Interviewer: The target is a eukaryotic DNA topoisomerase, possibly a single domain of it.

Target sequence: MAVIKAINVAEKPSVAKELANILGGGNSRRRQGRSQYNPIFEFDNCSMMGQSVNMKITSVTGHLMELEFAEPYGKKWGACQPIELFTAPLIRYVKDDKKDLERQLVDEARGCQWLVLWLDCDREGENIAYEVIEVCKRRNRNIRILRARFSALIPRDILNSVQNLVPPNEHQAKAVEARQEIDLRLGSAFTRFQTMRLQVSSGFSLIRFLHGER

Starting minibinder: SFLKKLLKLMMKLFKKRQKVFEEAEGSDDYFKDTMKKLMKKLKKMYKDAMENGDDGEDKDLGDN

Structure prediction before any mutation:
Amino acid sequence: MAVIKAINVAEKPSVAKELANILGGGNSRRRQGRSQYNPIFEFDNCSMMGQSVNMKITSVTGHLMELEFAEPYGKKWGACQPIELFTAPLIRYVKDDKKDLERQLVDEARGCQWLVLWLDCDREGENIAYEVIEVCKRRNRNIRILRARFSALIPRDILNSVQNLVPPNEHQAKAVEARQEIDLRLGSAFTRFQTMRLQVSSGFSLIRFLHGER
Amino acid sequence: SFLKKLLKLMMKLFKKRQKVFEEAEGSDDYFKDTMKKLMKKLKKMYKDAMENGDDGEDKDLGDN
């Protein structure tokens, strides 16, 4: 009987700790990962999907990634007209303060057969799950992706969840990404427009008033 | 005016993204809520500009 190694990723460190308590009992081992805020809990022989699984459990702390305009459209002031931001290309990248966590997920997912997503069971959690999936697959292309669905962080729900893992829901994640795009394009275009207008208006009116220019 | 052009582009963006929301089970209300919140913010910004005698003219922000 082959023993499966799974990396499990929760939405935040407290959830990862509670999962380890519920699923591992007193047998979980805690170690420091590359990210100082996201410890790793390990234990062997967890019954998951009717199989014996050696578990790694860690977490994120909110979104790993940020949506931003591709160069040159990401520069402030004078890089482009505000209207251009409605069609400018976008990129998704790992935030600077999440680089250690990114490296941790990549490293810990290597050699695992399963990735199990324990993000909160809502649209935002599904979007974060897909950020984790992208990172974990970077050096483990064939890792199997499984989603834990749970109502409450209590033993009954968690123990039931590990036996009934499902595929993640990409359509829900994409709906969140679409809203993120709309927010970014509208927010950036309006901010840039208002900043440019305020600088022109304030400079012209204030300078003429203060110096009495004609 | 720039604000009218901006509104037109915004509506075009929402239309292009509507299919994505429709494919997400139970997300029709999520799309409508997103539109309502953003439209409310845009209407507030437009109202503030009109009350200050500024119609959003883009004289110094460049050419198309």
């Amino acid at each position: 009987m082959a023993v499966i190694k799974a990396i499990n990723v929760a939405e935040k460190p407290s959830v990862a700790k509670e999962l380890a308590n519920i699923l591992g009992g007193g047998n979980s081992r805690r170690r420091q990962g590359r990210s100082q805020y996201n410890p790793i809990f390990e234990f062997d022989n967890c019954s998951m999907m009717g199989q014996s699984v050696n578990m790694k459990i860690t977490s994120v702390t909110g979104h790993l990634m940020e949506l931003e305009f591709a160069e040159p459209y990401g520069k402030k002031w004078g890089a482009c007209q505000p209207i251009e931001l409605f069609t400018a290309p976008l990129i998704r990248y790992v935030k600077d303060d999440k680089k250690d966590l990114e490296r941790q997920l990549v490293d810990e997912a290597r050699g695992c057969q399963w990735l199990v997503l324990w993000l909160d069971c809502d649209r935002e959690g599904e979007n974060i799950a897909y950020e984790v999936i992208e990172v974990c697959k970077r050096r483990n292309r064939n890792i199997r992706i499984l989603r834990a669905r749970f109502s409450a962080l209590i033993p009954r729900d968690i123990l039931n969840s590990v036996q009934n893992l499902v595929p993640p829901n990409e359509h829900q994640a994409k709906a969140v990404e679409a809203r993120q795009e709309i927010d970014l394009r509208l927010g950036s275009a309006f901010t840039r427009f208002q900043t440019m207008r305020l600088q022109v208006s304030s400079g012209f009116s204030l300078i003429r008033f203060l110096h009495g220019e004609r | 005016s720039f604000l009218k052009k901006l509104l037109k582009l915004m509506m075009k963006l929402f239309k292009k993204r509507q299919k994505v929301f429709e494919e997400a089970e139970g997300s029709d209300d999520y799309f409508k809520d997103t539109m309502k919140k953003l439209m409310k913010k845009l209407k507030k910004m437009y109202k503030d500009a009109m009350e200050n005698g500024d119609d959003g003219e883009d004289k110094d922000l460049g050419d198309n």

All structures and binding effects here are computed, with nothing measured in an assay.

What does F2Y/A24F do to the binder in the first round?

Designer: Predicted affinity falls sharply. In the parent, our best design so far, F2 in helix 1 rests on target P82, I83 and F193, and A24 in the connecting loop on target H171 and Q172. The variant cannot be placed reliably. A buried hydroxyl or an oversized ring could be responsible, but the pair doesn't separate them. Neither is kept.

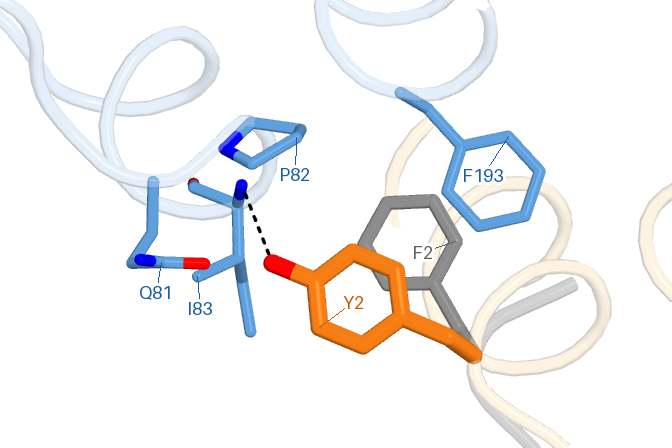
F2Y beside target P82, I83 and F193, with the old side chain gray, the new one orange and target residues blue. Only one of the repeated predictions is pictured each time, with dashes for its possible hydrogen bonds; only those that persist from model to model count as bonds in the text.

Interviewer: What about G62K, in the binder's tail?

Designer: Computed binding is about level, so the parent stays. Neither glycine nor lysine holds a contact there, and the added charge apparently finds no partner.

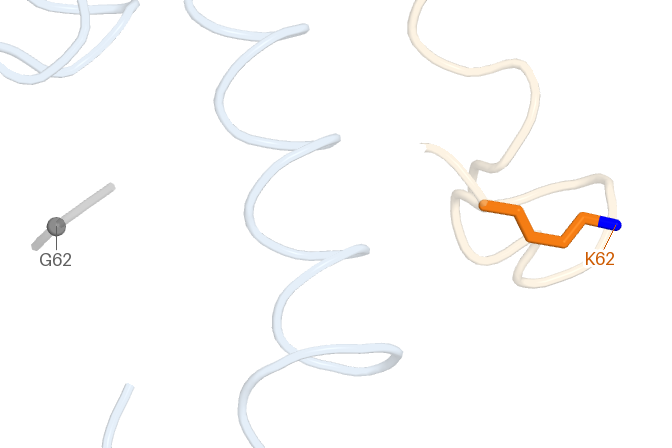
G62K, with the old binder overlaid on the new pose and no target residue near enough to draw.

Interviewer: And Y30E, in helix 2?

Designer: It comes out behind in the prediction and is dropped. The tyrosine lies against target R123, A175 and R179, whereas with glutamate the binder's placement is uncertain. An acid might seem suited to those arginines, but it probably cannot replace the ring's broad packing surface.

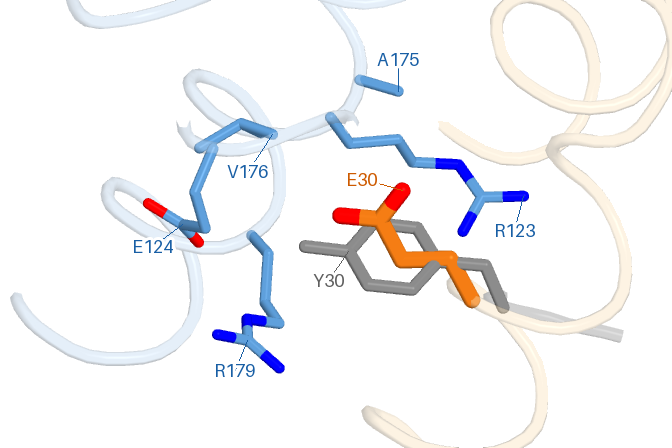
Y30E overlaid on the parent's pose, near target R123, A175 and R179.

Interviewer: How does L6M/L13I fare in helix 1?

Designer: The pair is predicted to be tolerated, with no gain, and isn't kept. Methionine retains the leucine's contacts with target F86 and F190 and adds A189. Isoleucine stays on target R185 but trades I182 for F86, and the binder shifts. Both remain hydrophobic, which may let the interface readjust at little cost.

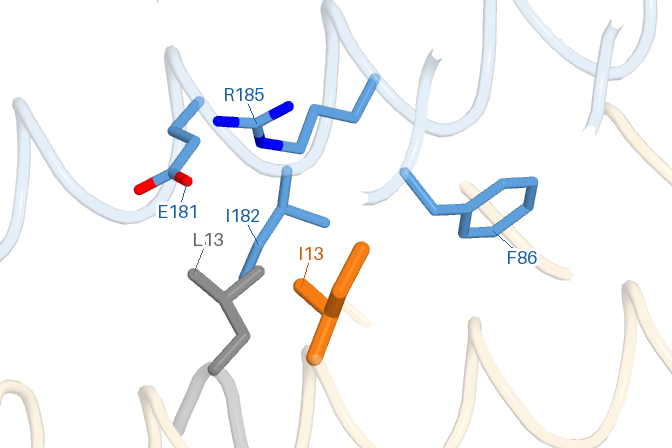
L13I among target F86, E181, I182 and R185.

Interviewer: What happens with L61V, in the tail?

Designer: Predicted affinity hardly moves, and the parent stands. Leucine touches target M196, while the shorter valine has no lasting contact, suggesting that this interaction contributes little.

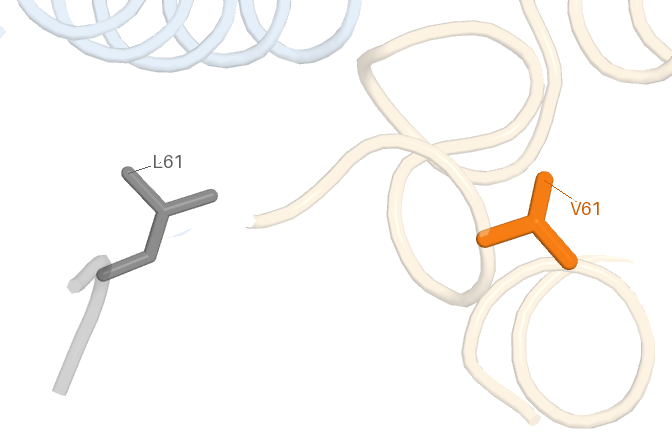
L61V, with the old binder superimposed on the new pose and no target residue in range.

Interviewer: And L38Y/G56Y, in helix 2 and the tail?

Designer: Computed binding goes up, making this the new parent. The binder's L38 touched target L186. Tyrosine keeps that contact, extends to target G187 and F190, and hydrogen-bonds to the G187 backbone. The binder's Y56 leans on target R197 and hydrogen-bonds to it, where glycine had no stable partner.

Elsewhere some packing is gained and some lost, including that of binder Y30 on target R123 and A175. A ring with a polar tip plausibly suits both sites, but neither substitution can take the credit alone.

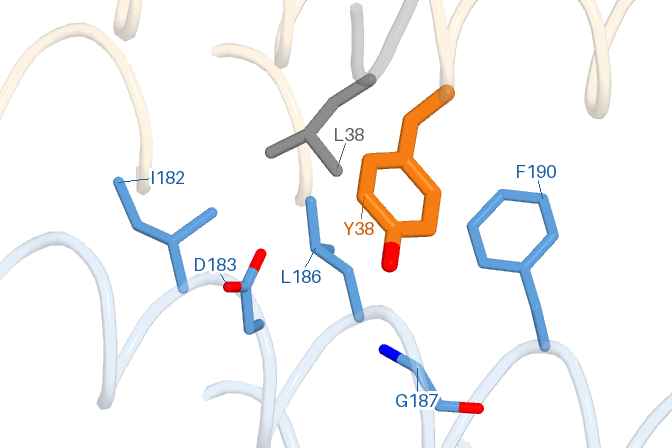
L38Y beside target D183, L186, G187 and F190.

Interviewer: What does N64Q do at the binder's C-terminus?

Designer: It comes out about even in the prediction, so N64 stays. Asparagine only grazes target G78, Q81 and M196, and glutamine settles on nothing. The hydrogen bond from binder Y56 to target R197 also disappears, so that bond may be dispensable.

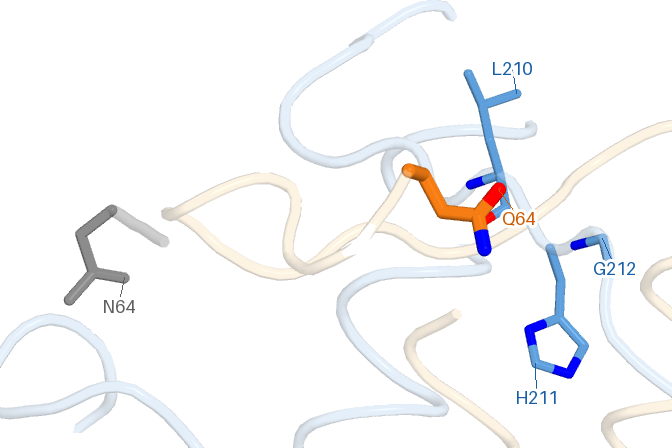
N64Q, with the old binder overlaid on the new pose, near target L210, H211 and G212.

Interviewer: How about F14D/Y56F, in helix 1 and the tail?

Designer: Together they are predicted to destabilize the complex, and both are discarded. Binder F14 covers target I182 and L186, but aspartate engages neither, and binder M10 and F21 lose packing along that target helix. F56 still lies against target R197, without the hydrogen bond. Replacing a hydrophobic contact with a charge seems the likelier cause, though this round doesn't isolate it.

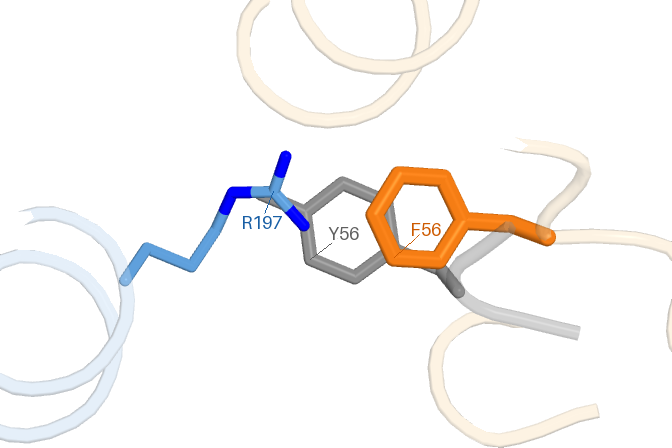
Y56F next to target R197.

Interviewer: What follows from T34N, in helix 2?

Designer: Predicted affinity rises, and N34 joins the parent. Threonine only brushes target I182 and D183, whereas asparagine rests against target R179 and hydrogen-bonds to D183. Its amide seems to have the reach this polar spot needs. One turn away, binder Y30 regains target R123 and A175 and adds V176, which may also help.

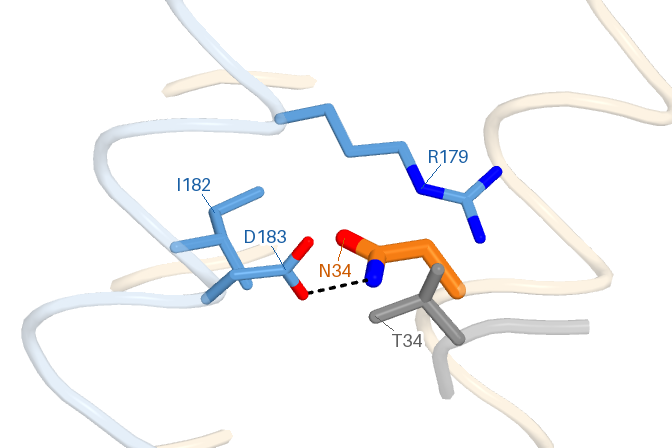
T34N with target R179, I182 and D183.

Interviewer: And A24T, in the connecting loop?

Designer: It is predicted to be severely damaging, so alanine stays. Threonine keeps alanine's contacts with target H171 and Q172, adds A175 and hydrogen-bonds to the H171 backbone. However, the binder's E25 backbone loses its bond to target Q172, binder S27 loses its bond to target R123, and binder V20 trades target A178 for A175. The branched side chain probably displaces the loop, gaining contacts at its neighbors' expense. A need for a small residue would also fit the earlier variant containing A24F.

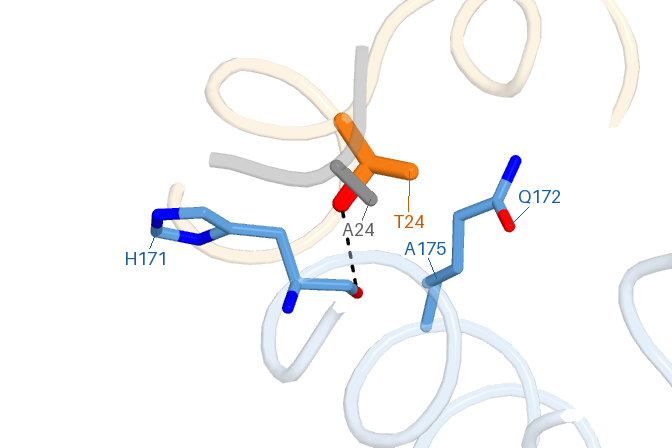
A24T against target H171, Q172 and A175.

Interviewer: What about N64W, at the tip of the tail?

Designer: Computed binding is essentially unchanged, and we keep the parent. There the asparagine touches target M196. Tryptophan reaches target I83 instead, while binder L61 picks up M196. As with glutamine, the side chain at this end seems to matter little.

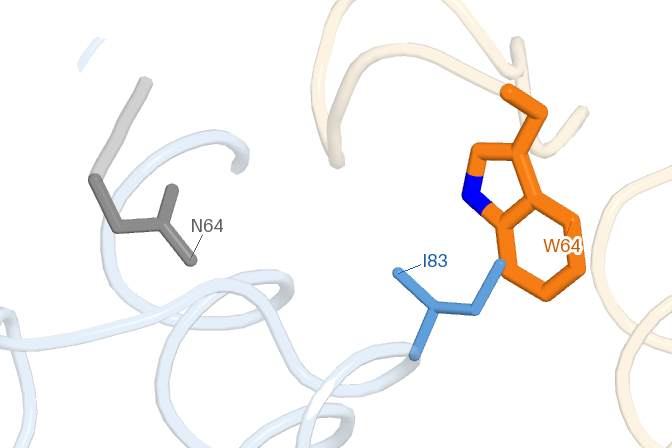
N64W near target I83, with the old binder superimposed on the new pose.

Interviewer: How does L6E fare, in helix 1?

Designer: It comes out far behind in the prediction and is rejected. Leucine nestles against target F86 and F190, but glutamate only skims P82 and I83. The binder shifts, its N34 loses packing on target R179, and its D54 loses a salt bridge to target R197. This aromatic patch probably needs a nonpolar partner, consistent with methionine being tolerated in the earlier pair.

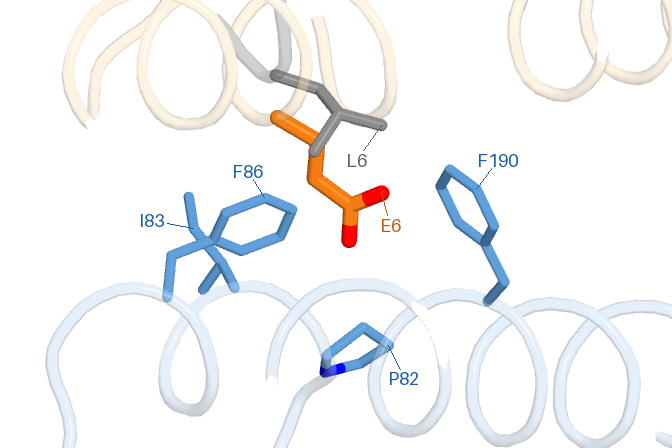
L6E with target P82, I83, F86 and F190.

Interviewer: And G62T, in the tail?

Designer: Predicted affinity holds steady, so glycine remains. It lightly touches target Q81, while threonine has no persistent contact. Binder M45 gains target Q194, and binder N64 loses target M196. Like lysine, threonine seems to offer nothing here.

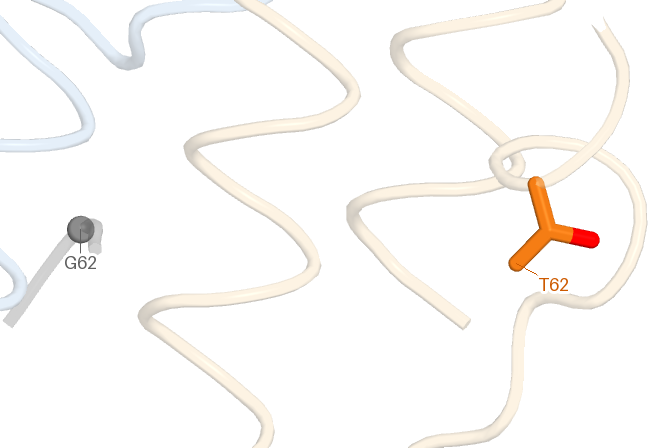
G62T, with the old binder overlaid on the new pose and no target residue close enough to show.

Interviewer: What does L42F do in helix 2?

Designer: It is predicted to stabilize the complex and is carried forward. Leucine scarcely reaches target F190, whereas phenylalanine sits against it, so the larger ring probably fills a gap. Binder F2 also regains target P82, and binder M45 meets target Q194.

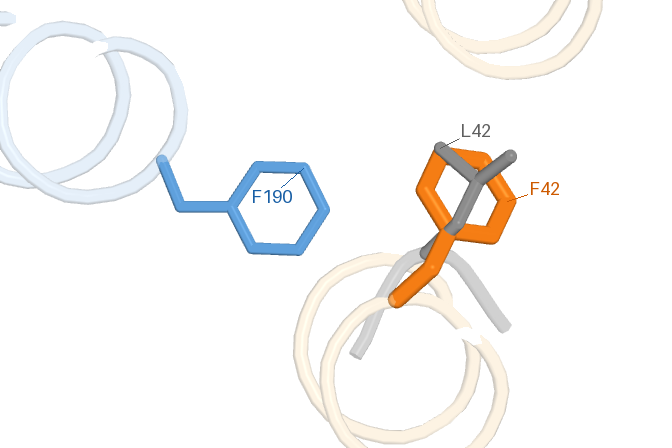
L42F beside target F190.

Interviewer: What about D58Y, in the tail?

Designer: It is predicted to be neutral and isn't adopted. Aspartate has no regular partner, while tyrosine lies across target F193, M196 and R197. Meanwhile, a backbone hydrogen bond from binder G62 to target Q81 is lost. That may offset the new packing, but the contacts alone don't explain the tie.

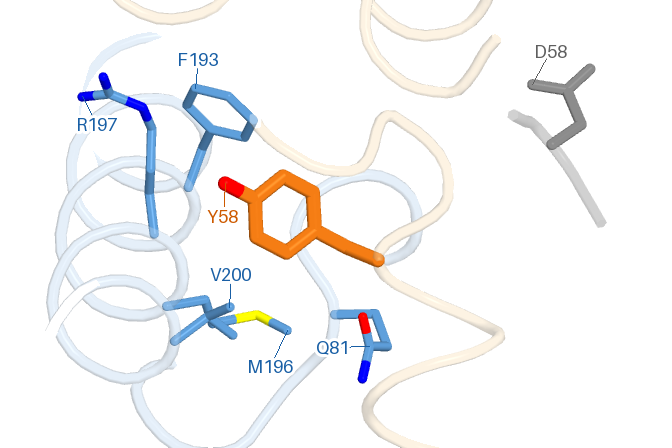
D58Y, with the old binder overlaid on the new pose, near target Q81, F193, M196 and R197.

Interviewer: Which design is best overall?

Designer: The one carrying T34N/L38Y/L42F/G56Y. It comes out far ahead of the start in the prediction, with a confidently modelled interface.

Its sequence is: SFLKKLLKLMMKLFKKRQKVFEEAEGSDDYFKDNMKKYMKKFKKMYKDAMENGDDYEDKDLGDN

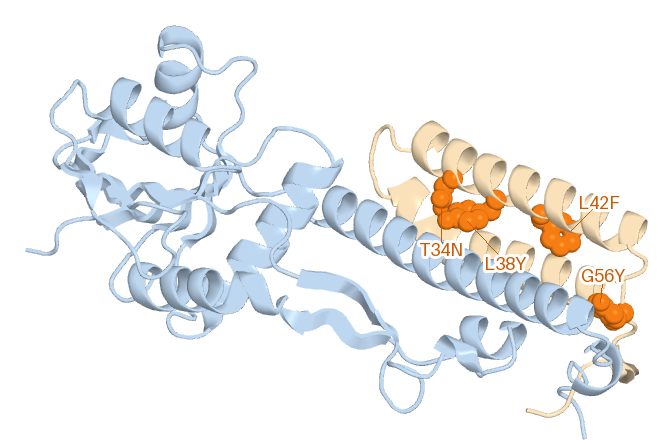
The final complex, with the target pale blue, the binder pale orange and side chains that differ from the start as orange spheres.

Interviewer: So what does this target want from a binder?

Designer: The predictions favor a hydrophobic face on helix 1. Binder F2, L6 and L9 cover the patch around target I83, F86, F190 and F193, while binder M10, L13, F14 and F21 follow the target helix from A175 to F190. Binder R17 adds a salt bridge to target E181.

On helix 2, they favor aromatic rings and well-placed polar groups. Binder Y30 lies against target R123 and R179, and binder Y38 and F42 against target F190. In the final model, binder N34 and Y38 both hydrogen-bond to target D183. Between the helices, a small residue at binder position 24 appears to preserve the loop's hydrogen bonds to target R123 and Q172.

The predictions argue against bulk at binder position 24, and against acids at positions 6, 30 and probably 14. The tail's Y56 ends up on target F193, though its own contribution is unresolved, and the substitutions tried from position 58 onward leave computed binding about the same.